# Reading an interface one swap at a time: a nanobody against an EthD family reductase

The target is an EthD family reductase from Spongiibacter.

Target sequence: MIKVSISYFRSDDGCFDHDYYLSTHIPMVKEVLGDVCVRCEIDKGMFGAKSEQQAEVVAAVQLYVTSVDDFNEKFSVAQKAIIRDIKNYTNIMPSMQFSEVVSL

Starting nanobody (VHH), numbered sequentially rather than by an antibody scheme: QVQLQESGGGLVEAGGSLRLSCLGSGLESRFYEVGWFRQAPGKEREFVASINTIFGSINYADSVKGRFTISRDNAKNTVYLQMSSLKPEDTAVYYCAGEGLDGAPVWGQGTQVTVSS

Backbone model:
């Protein structure tokens, strides 16, 4: 199973609209991916290892997808629209990576 | 204020090669897309190539496909345009441009490329 991790790291001037991300942006991404997206987990950062530390990751999404090729095929068609929507919820540039989900 | 600075232009014979560089502090974190444009005398500025800094997707103008390669080195805050099989028609001022989430492009000053026959 392949996981697409998209993270937004805290910065001095960073702002993030979690409600828009959850209610508008992520639903748009899931519609684009369709059956390629098997599972989606959306994270809102709480705090660091100690409760007085600010979270390093402000928000993240984990998209569990059928394959890298399947994800790229669906995403490439809508990539520009998805990127253009980012400004509606944040000024933070996302960080993205693919991971293989390995069992313990 | 981020400034983009092009380098690597010059005079080269047809069939030759040049590599252009675009340097910008925080280039990856400030721009979701970085590209090269060119403007020949008396013509409109035209798209050459671009790279998406989030997803790594690359686009080329049809006129340069197979001859030009765009790449990046995030450690150096640099985007490159490797130009090969150069033609006199490639003669232009080449501009680097970055587009951020705020939608306003940032342009470099340009570097002259002259291809002699």
């Amino acid at each position: 199973m392949i996981k697409v991790s998209i993270s937004y790291f805290r910065s001095d001037d960073g702002c993030f609209d979690h409600d828009y991300y959850l209610s508008t942006h992520i639903p748009m991404v899931k519609e684009v991916l369709g059956d390629v997206c098997v599972r989606c987990e959306i994270d809102k950062g709480m705090f660091g290892a100690k409760s007085e530390q600010q979270a390093e990751v402000v928000a993240a999404v984990q998209l569990y997808v059928t394959s890298v090729d399947d994800f790229n095929e669906k995403f490439s068609v809508a990539q520009k629209a998805i990127i253009r929507d980012i400004k509606n919820y944040t000024n933070i540039m996302p960080s993205m990576q693919f991971s293989e989900v390995v069992s313990l | 204020q981020v400034q983009l600075q092009e380098s690597g232009g010059g005079l080269v014979e047809a069939g030759g090669s040049l590599r252009l560089s675009c340097l910008g502090s925080g280039l990856e974190s400030r721009f979701y897309e970085v590209g090269w444009f060119r403007q020949a005398p008396g013509k409109e500025r035209e798209f050459v190539a671009s790279i998406n800094t989030i997803f790594g997707s690359i686009n080329y103008a049809d006129s340069v496909k197979g001859r030009f390669t765009i790449s990046r080195d995030n450690a150096k805050n640099t985007v490159y345009l490797q130009m090969s099989s150069l033609k006199p028609e490639d003669t232009a001022v080449y501009y680097c441009a970055g587009e951020g989430l705020d939608g306003a492009p940032v342009w470099g000053q340009g570097t002259q490329v002259t291809v002699s026959s």

Every structure and binding effect described here is computed, not measured.

## Y32R

In CDR1 of the binder, Y32 rests against the target's I83 and M93. The first variant exchanges this aromatic ring for a long, positively charged arginine.

The swap is predicted to weaken binding, so the starting design remains the parent sequence, the one on which the next variant is built. The variant has no reliable pose, which leaves the contacts of R32 unknown. In this setting, arginine may be a poor substitute for a ring lying on two hydrophobic side chains.

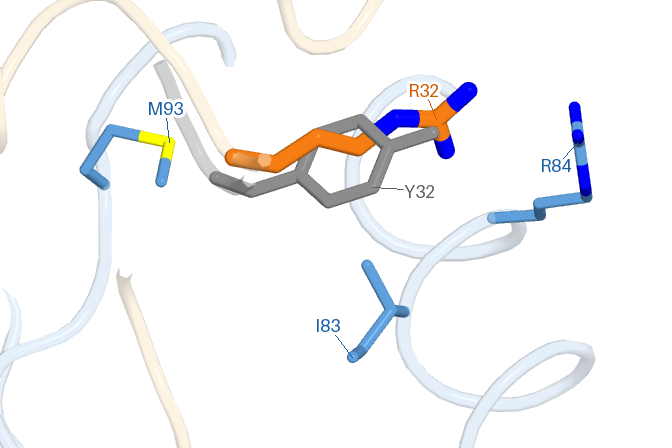
Y32R beside target I83, R84 and M93, with the old side chain in gray, the new one in orange and target residues in blue. Dashes in these pictures mark polar contacts in a single prediction; only those that persist from model to model count as bonds in the text.

## S29R

Binder S29, also in CDR1, only grazes the target's M93. Here it becomes arginine.

Predicted binding is about the same, and the swap is not kept. R29 touches M93 as lightly as serine does. Tolerance of such a change in size and charge suggests a position on the rim of the interface, with room to extend into solvent.

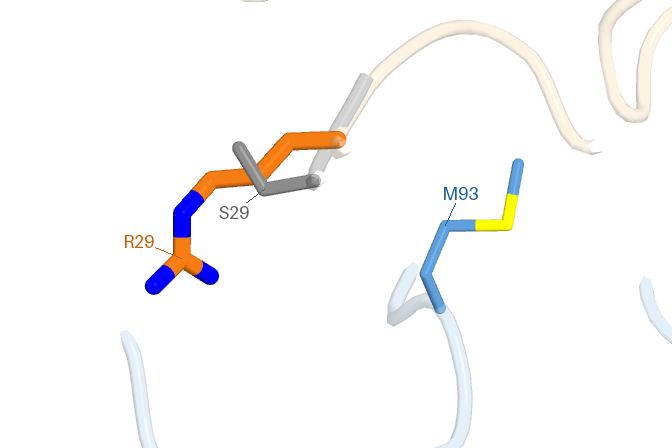
S29R near target M93.

## N52L

In CDR2, binder N52 makes glancing contact with Q79 and I83 on a target helix. Leucine replaces its polar amide with a hydrocarbon group of similar size.

The complex is predicted to be about as stable as before, and the parent sequence keeps N52. The contacts do shift: L52 settles against target Q79 and K80, binder Y32 reaches target R84, and binder E33 forms salt bridges with K80 and R84. These additions bring no clear gain, for reasons the contacts do not reveal.

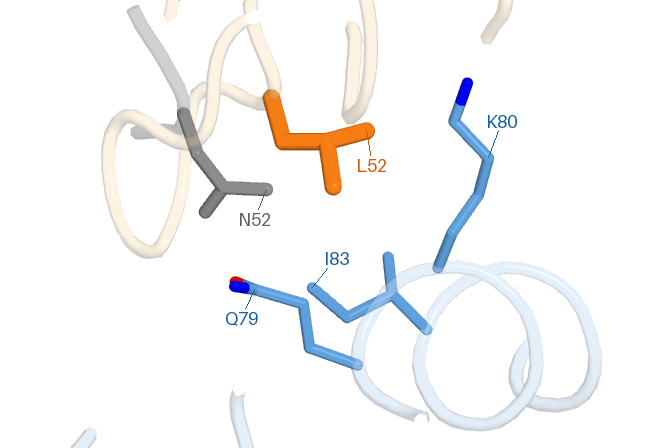
N52L beside target Q79, K80 and I83.

## S29L+L101F

This variant places leucine at binder S29, which skims target M93, and phenylalanine at binder L101 in CDR3, which nestles against target I86, N91 and M93.

Together the swaps are predicted to destabilize the complex severely, and both are dropped. No dependable pose emerges. A rigid ring might overcrowd the space that L101 occupies, but neither swap is tested alone, so the loss cannot be assigned to either.

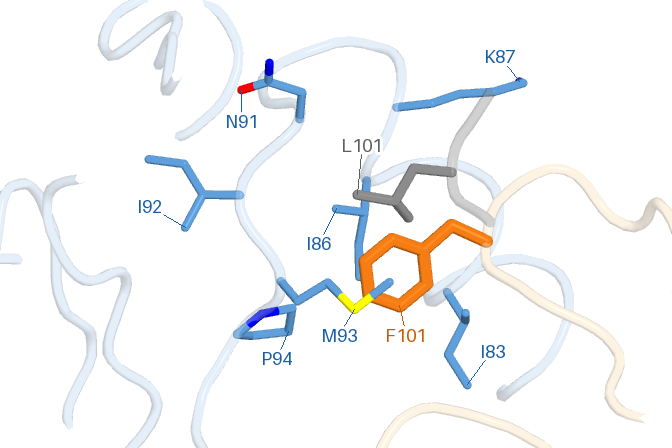
The L101F swap among target residues including I86, N91 and M93.

## E28S

Binder E28 in CDR1 has only marginal contact with target M93. Serine shortens the side chain and removes its negative charge.

The swap leaves predicted binding essentially unchanged and is not carried forward. S28 remains at the fringe of M93, which suggests that the glutamate's carboxylate supplies no essential interaction.

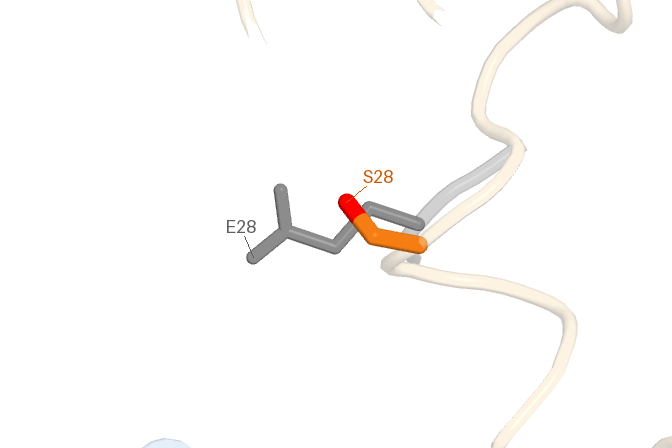
E28S, with no target residue close enough to be drawn.

## N52S+I54P

Two CDR2 residues of the binder change together. N52, lightly touching target Q79 and I83, becomes serine, while I54, which lies against target M93 and P94, becomes proline.

The pair is predicted to weaken binding, and the parent sequence stands. The variant's placement is too uncertain to show new contacts. Proline restricts the backbone and lacks an amide hydrogen, so it could distort the loop, although the serine may also contribute.

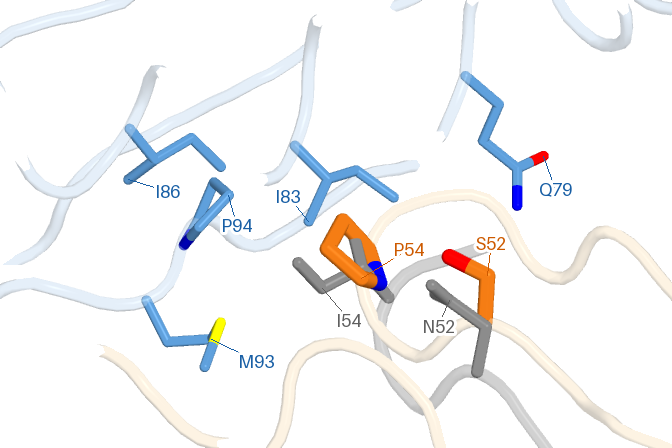
N52S+I54P with target Q79, I83, I86, M93 and P94.

## Y32R+A104S

Arginine again replaces binder Y32, the ring against target I83 and M93. It comes with serine in place of A104, a CDR3 residue that has no persistent contact with the target.

This combination is predicted to stabilize the complex and becomes the parent sequence. R32 lies along I83 and M93, probably using the hydrocarbon part of its side chain, though its charge sits close to the similarly charged target R84. S104 has no lasting target contact either.

Since Y32R alone is unfavorable, A104S makes the difference when arginine is present. The contacts do not explain how, and an indirect effect on the shape of CDR3 is only a possibility.

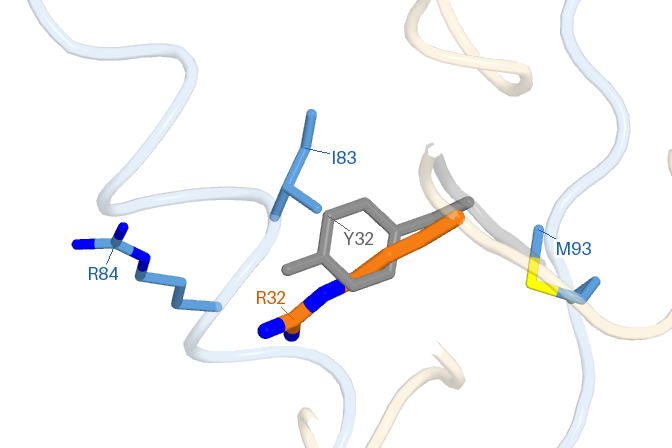
The Y32R swap of this pair, beside target I83, R84 and M93.

## E28R

Binder E28 still just brushes target M93. This variant reverses its charge with arginine.

Weaker binding is predicted, so E28 stays. R28 makes the same faint contact, which offers no explanation. Because serine is tolerated here in the starting design, added bulk or positive charge seems a likelier cause than loss of the acid, particularly as the target site carries K80, R84 and K87.

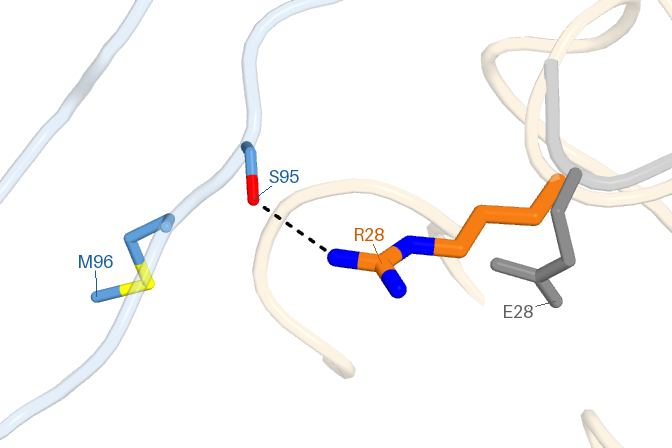
E28R with target S95 and M96.

## S29R with R32 and S104 present

Binder S29, at the edge of target M93, is changed to arginine in the current parent sequence.

The predicted stability of the complex hardly moves, and serine is retained. R29 again only grazes M93. Set beside E28R, this suggests that the cost of an extra arginine in CDR1 depends on exactly where it goes.

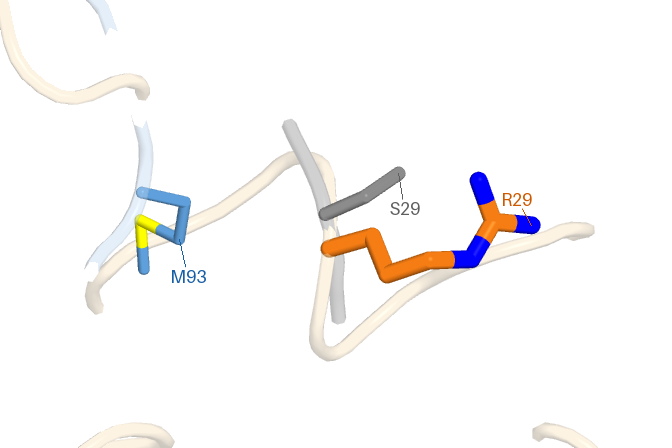
S29R and the neighboring target M93.

## F55V

In CDR2, binder F55 sits against a hydrophobic patch formed by target F75, I83 and M96. Valine is also nonpolar, but much shorter.

The swap is predicted to weaken binding sharply and is set aside. With no trustworthy pose, there are no new contacts to inspect. One reading is that this parent sequence, whose nearby N52 scarcely engages the target, relies on the large ring to hold CDR2 in place.

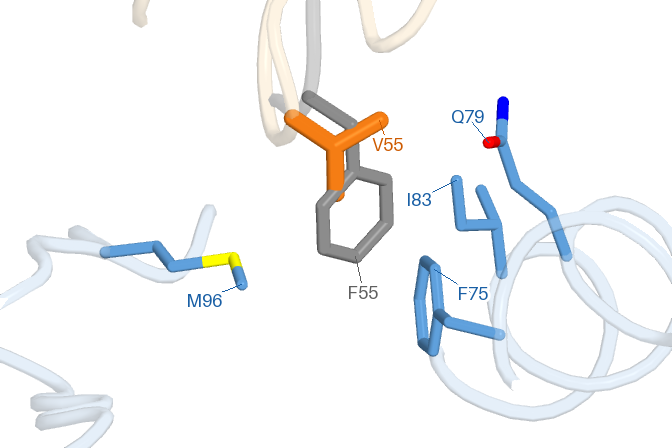
F55V with target F75, Q79, I83 and M96.

## N52L with R32 and S104 present

Leucine is now tried at binder N52 in the current parent sequence, where the asparagine makes only slight contact with target Q79 and I83.

This time the swap is predicted to strengthen binding, and it joins the parent sequence. L52 presses against target Q79, K80 and I83, while binder R32 loses its contact with target M93. Leucine probably covers the nonpolar surface of the helix better than an amide can. In the earlier, neutral N52L variant it does not pack against I83, which may account for the difference.

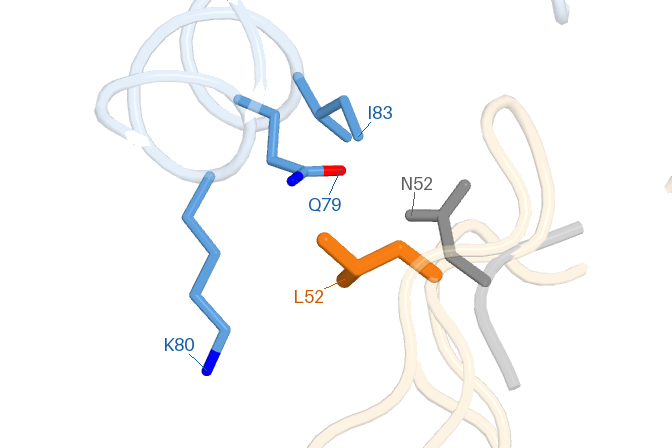
N52L against target Q79, K80 and I83.

## E33P

Binder E33 in CDR1 lies just within reach of target K80. Proline removes its charge and constrains the backbone.

The change is predicted to destabilize the complex greatly, so E33 is kept. The variant cannot be placed with confidence. Losing an acid near a lysine, altering the backbone next to binder R32, or both could be responsible.

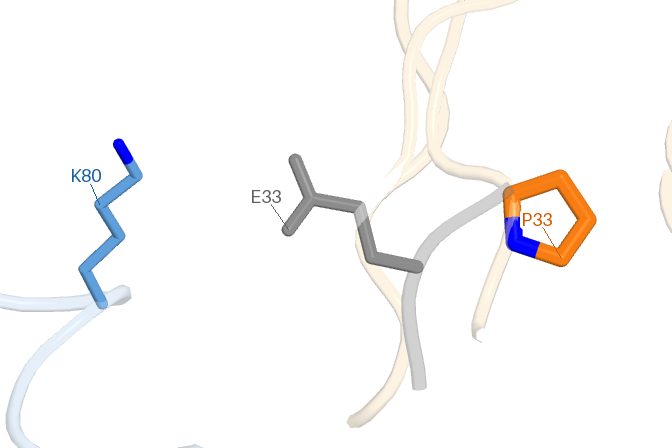
E33P near target K80.

## F55G

Glycine removes the whole side chain of binder F55, which contacts target F75, I83 and M96.

Binding is predicted to weaken, and the parent sequence is unchanged. G55 merely brushes target Q79, and binder S57 gains a backbone hydrogen bond to that same residue. The new bond apparently cannot make up for leaving the hydrophobic patch uncovered.

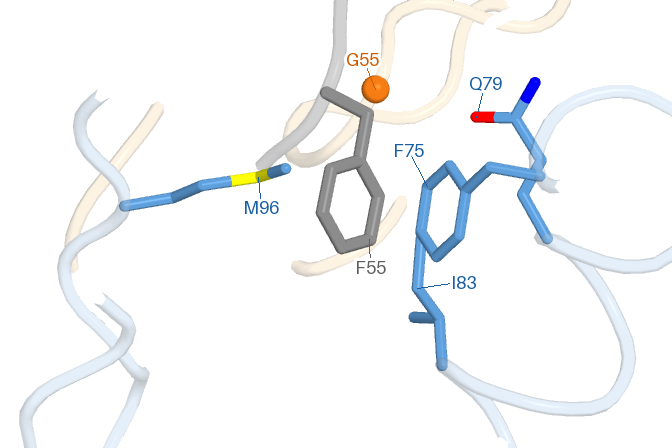
F55G with target F75, Q79, I83 and M96.

## D102Y

In CDR3, binder D102 makes light contact with target K87. The swap puts a bulky, neutral tyrosine in place of this small acid.

A large loss of stability is predicted for the complex, and the variant is discarded without a reliable pose. So slight a contact does not explain so large an effect. Aspartate may offer longer-range attraction to K87 or support the loop that carries binder L101, or tyrosine may simply not fit.

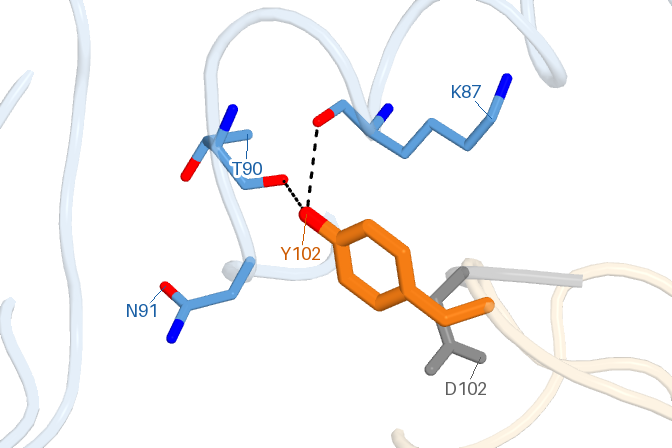
D102Y near target K87, T90 and N91.

## R32Y

Binder R32 now lies against target I83 and R84, close to the latter's positive charge. This variant restores the original tyrosine while keeping L52 and S104.

The reversion is predicted to weaken binding substantially, so R32 stays. Y32 contacts target I83, R84 and M93, and binder L101 gains target K87, but binder L52 loses its packing against I83. That loss may matter, since both variants pairing Y32 with L52 lack this packing, although it hardly explains the size of the effect. The preferred residue at position 32 evidently depends on the rest of the binder.

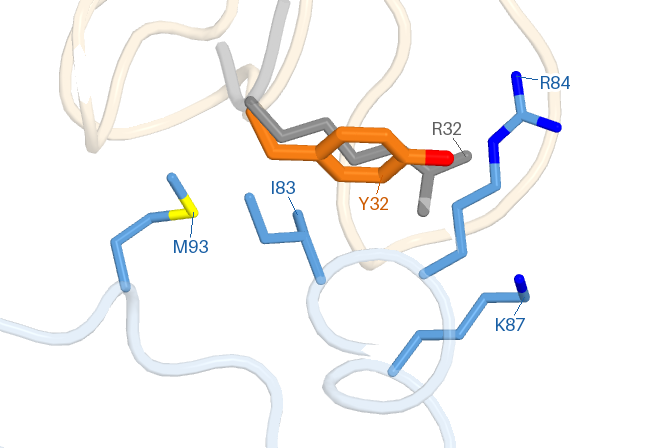
R32Y beside target I83, R84, K87 and M93.

## F55V with L52 present

Valine again replaces binder F55 on the patch of target F75, I83 and M96. This variant differs from the earlier F55V variant only in having leucine at position 52.

Now the swap is predicted to stabilize the complex, and it enters the parent sequence. V55 keeps the contacts with F75, I83 and M96 despite its smaller size. Plausibly, once L52 braces CDR2 against the helix, a compact side chain fits the patch more comfortably than a ring. The glycine result suggests that some nonpolar bulk is still needed.

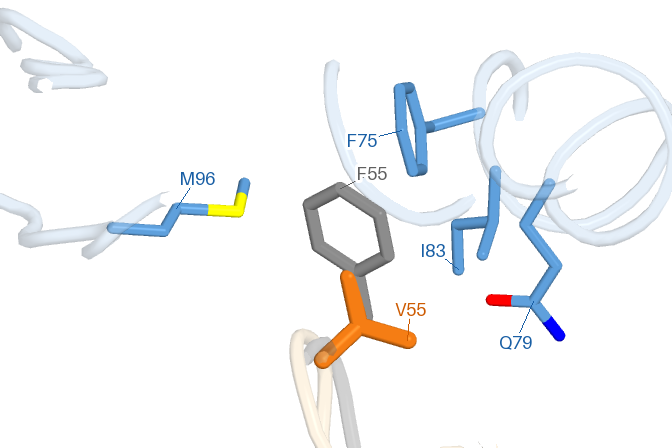
F55V amid target F75, Q79, I83 and M96.

## E33K

In the updated parent sequence, binder E33 forms a salt bridge with target K80. Lysine reverses the binder's side of that charge pair.

The swap is predicted to destabilize the complex markedly and is not adopted. No convincing pose is found. The likely cause is that attraction gives way to repulsion near target K80 and R84, and the proline result is also consistent with a need for an acid here.

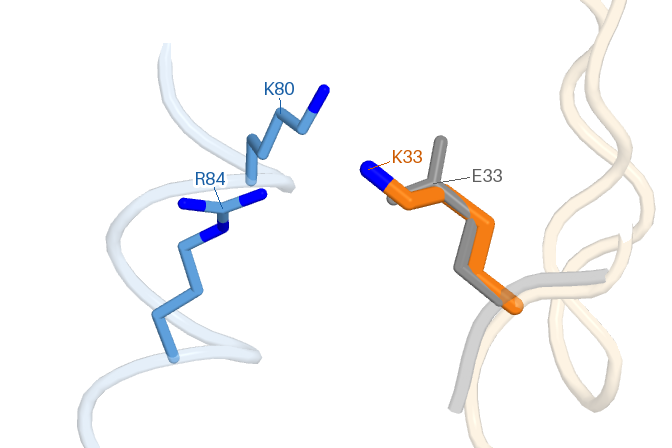
E33K laid onto the parent sequence's pose, with target K80 and R84.

## R32N+L101K

Binder R32, against target I83 and R84, becomes asparagine. At the same time binder L101, seated on target I86, N91 and M93, becomes lysine.

Much weaker binding is predicted, and neither swap is kept. The pose is again uncertain. Asparagine may be too short to reach I83, and lysine would bring a charge into a largely nonpolar site, but their separate contributions are unknown.

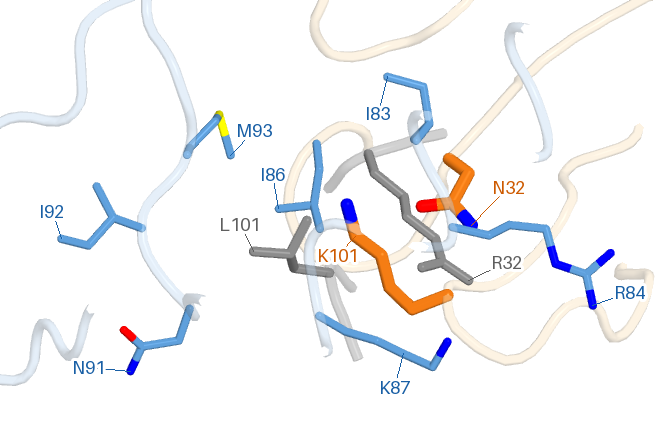
R32N+L101K among target residues including I83, R84, I86, N91 and M93.

## The resulting design

The best design overall carries Y32R+N52L+F55V+A104S. It is predicted to bind far more strongly than the starting nanobody, and its interface is modelled with confidence.

Final sequence: QVQLQESGGGLVEAGGSLRLSCLGSGLESRFREVGWFRQAPGKEREFVASILTIVGSINYADSVKGRFTISRDNAKNTVYLQMSSLKPEDTAVYYCAGEGLDGSPVWGQGTQVTVSS

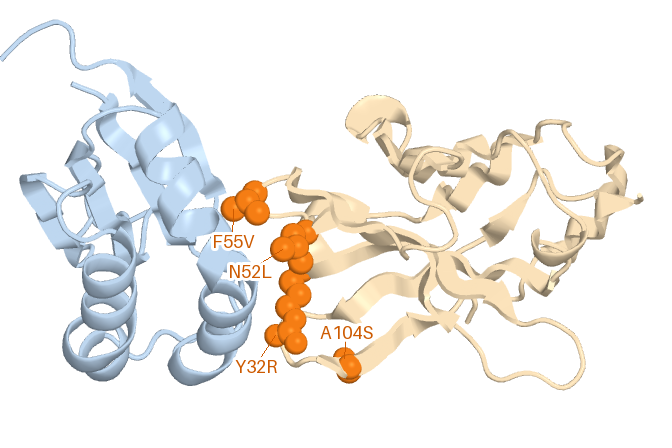
The whole final complex, with the target in pale blue, the binder in pale orange and side chains that differ from the start as orange spheres.

## What this target wants from a binder

The predictions favor nonpolar packing centered on target I83, which binder R32, L52, I54 and V55 all contact. In CDR2, that means leucine at 52 against target Q79 and I83, and a hydrophobic residue at 55 against F75, I83 and M96, with valine preferred only when L52 is present. Binder I54 extends the packing to target M93 and P94, and binder L101 covers I86, N91 and M93. Aliphatic side chains appear to suit both positions, though neither is varied alone.

Around this core, the predictions favor keeping the binder's acids: E33 for its salt bridge to target K80, and D102 near target K87. Binder S57 hydrogen-bonds to target Q79, with no alternative tested. Arginine is favored at binder position 32 when accompanied by S104, despite the positive charge of target R84 nearby. Binder positions 28 and 29 are peripheral and yield no predicted gain.

The predictions argue against arginine at binder position 28, lysine or proline at 33, glycine at 55 and tyrosine at 102. On the weaker evidence of paired swaps, they also discourage proline at 54 and phenylalanine or lysine at 101. Preferences at 32, 52 and 55 shift with the surrounding sequence, so a swap at these positions is worth retesting whenever the parent sequence changes.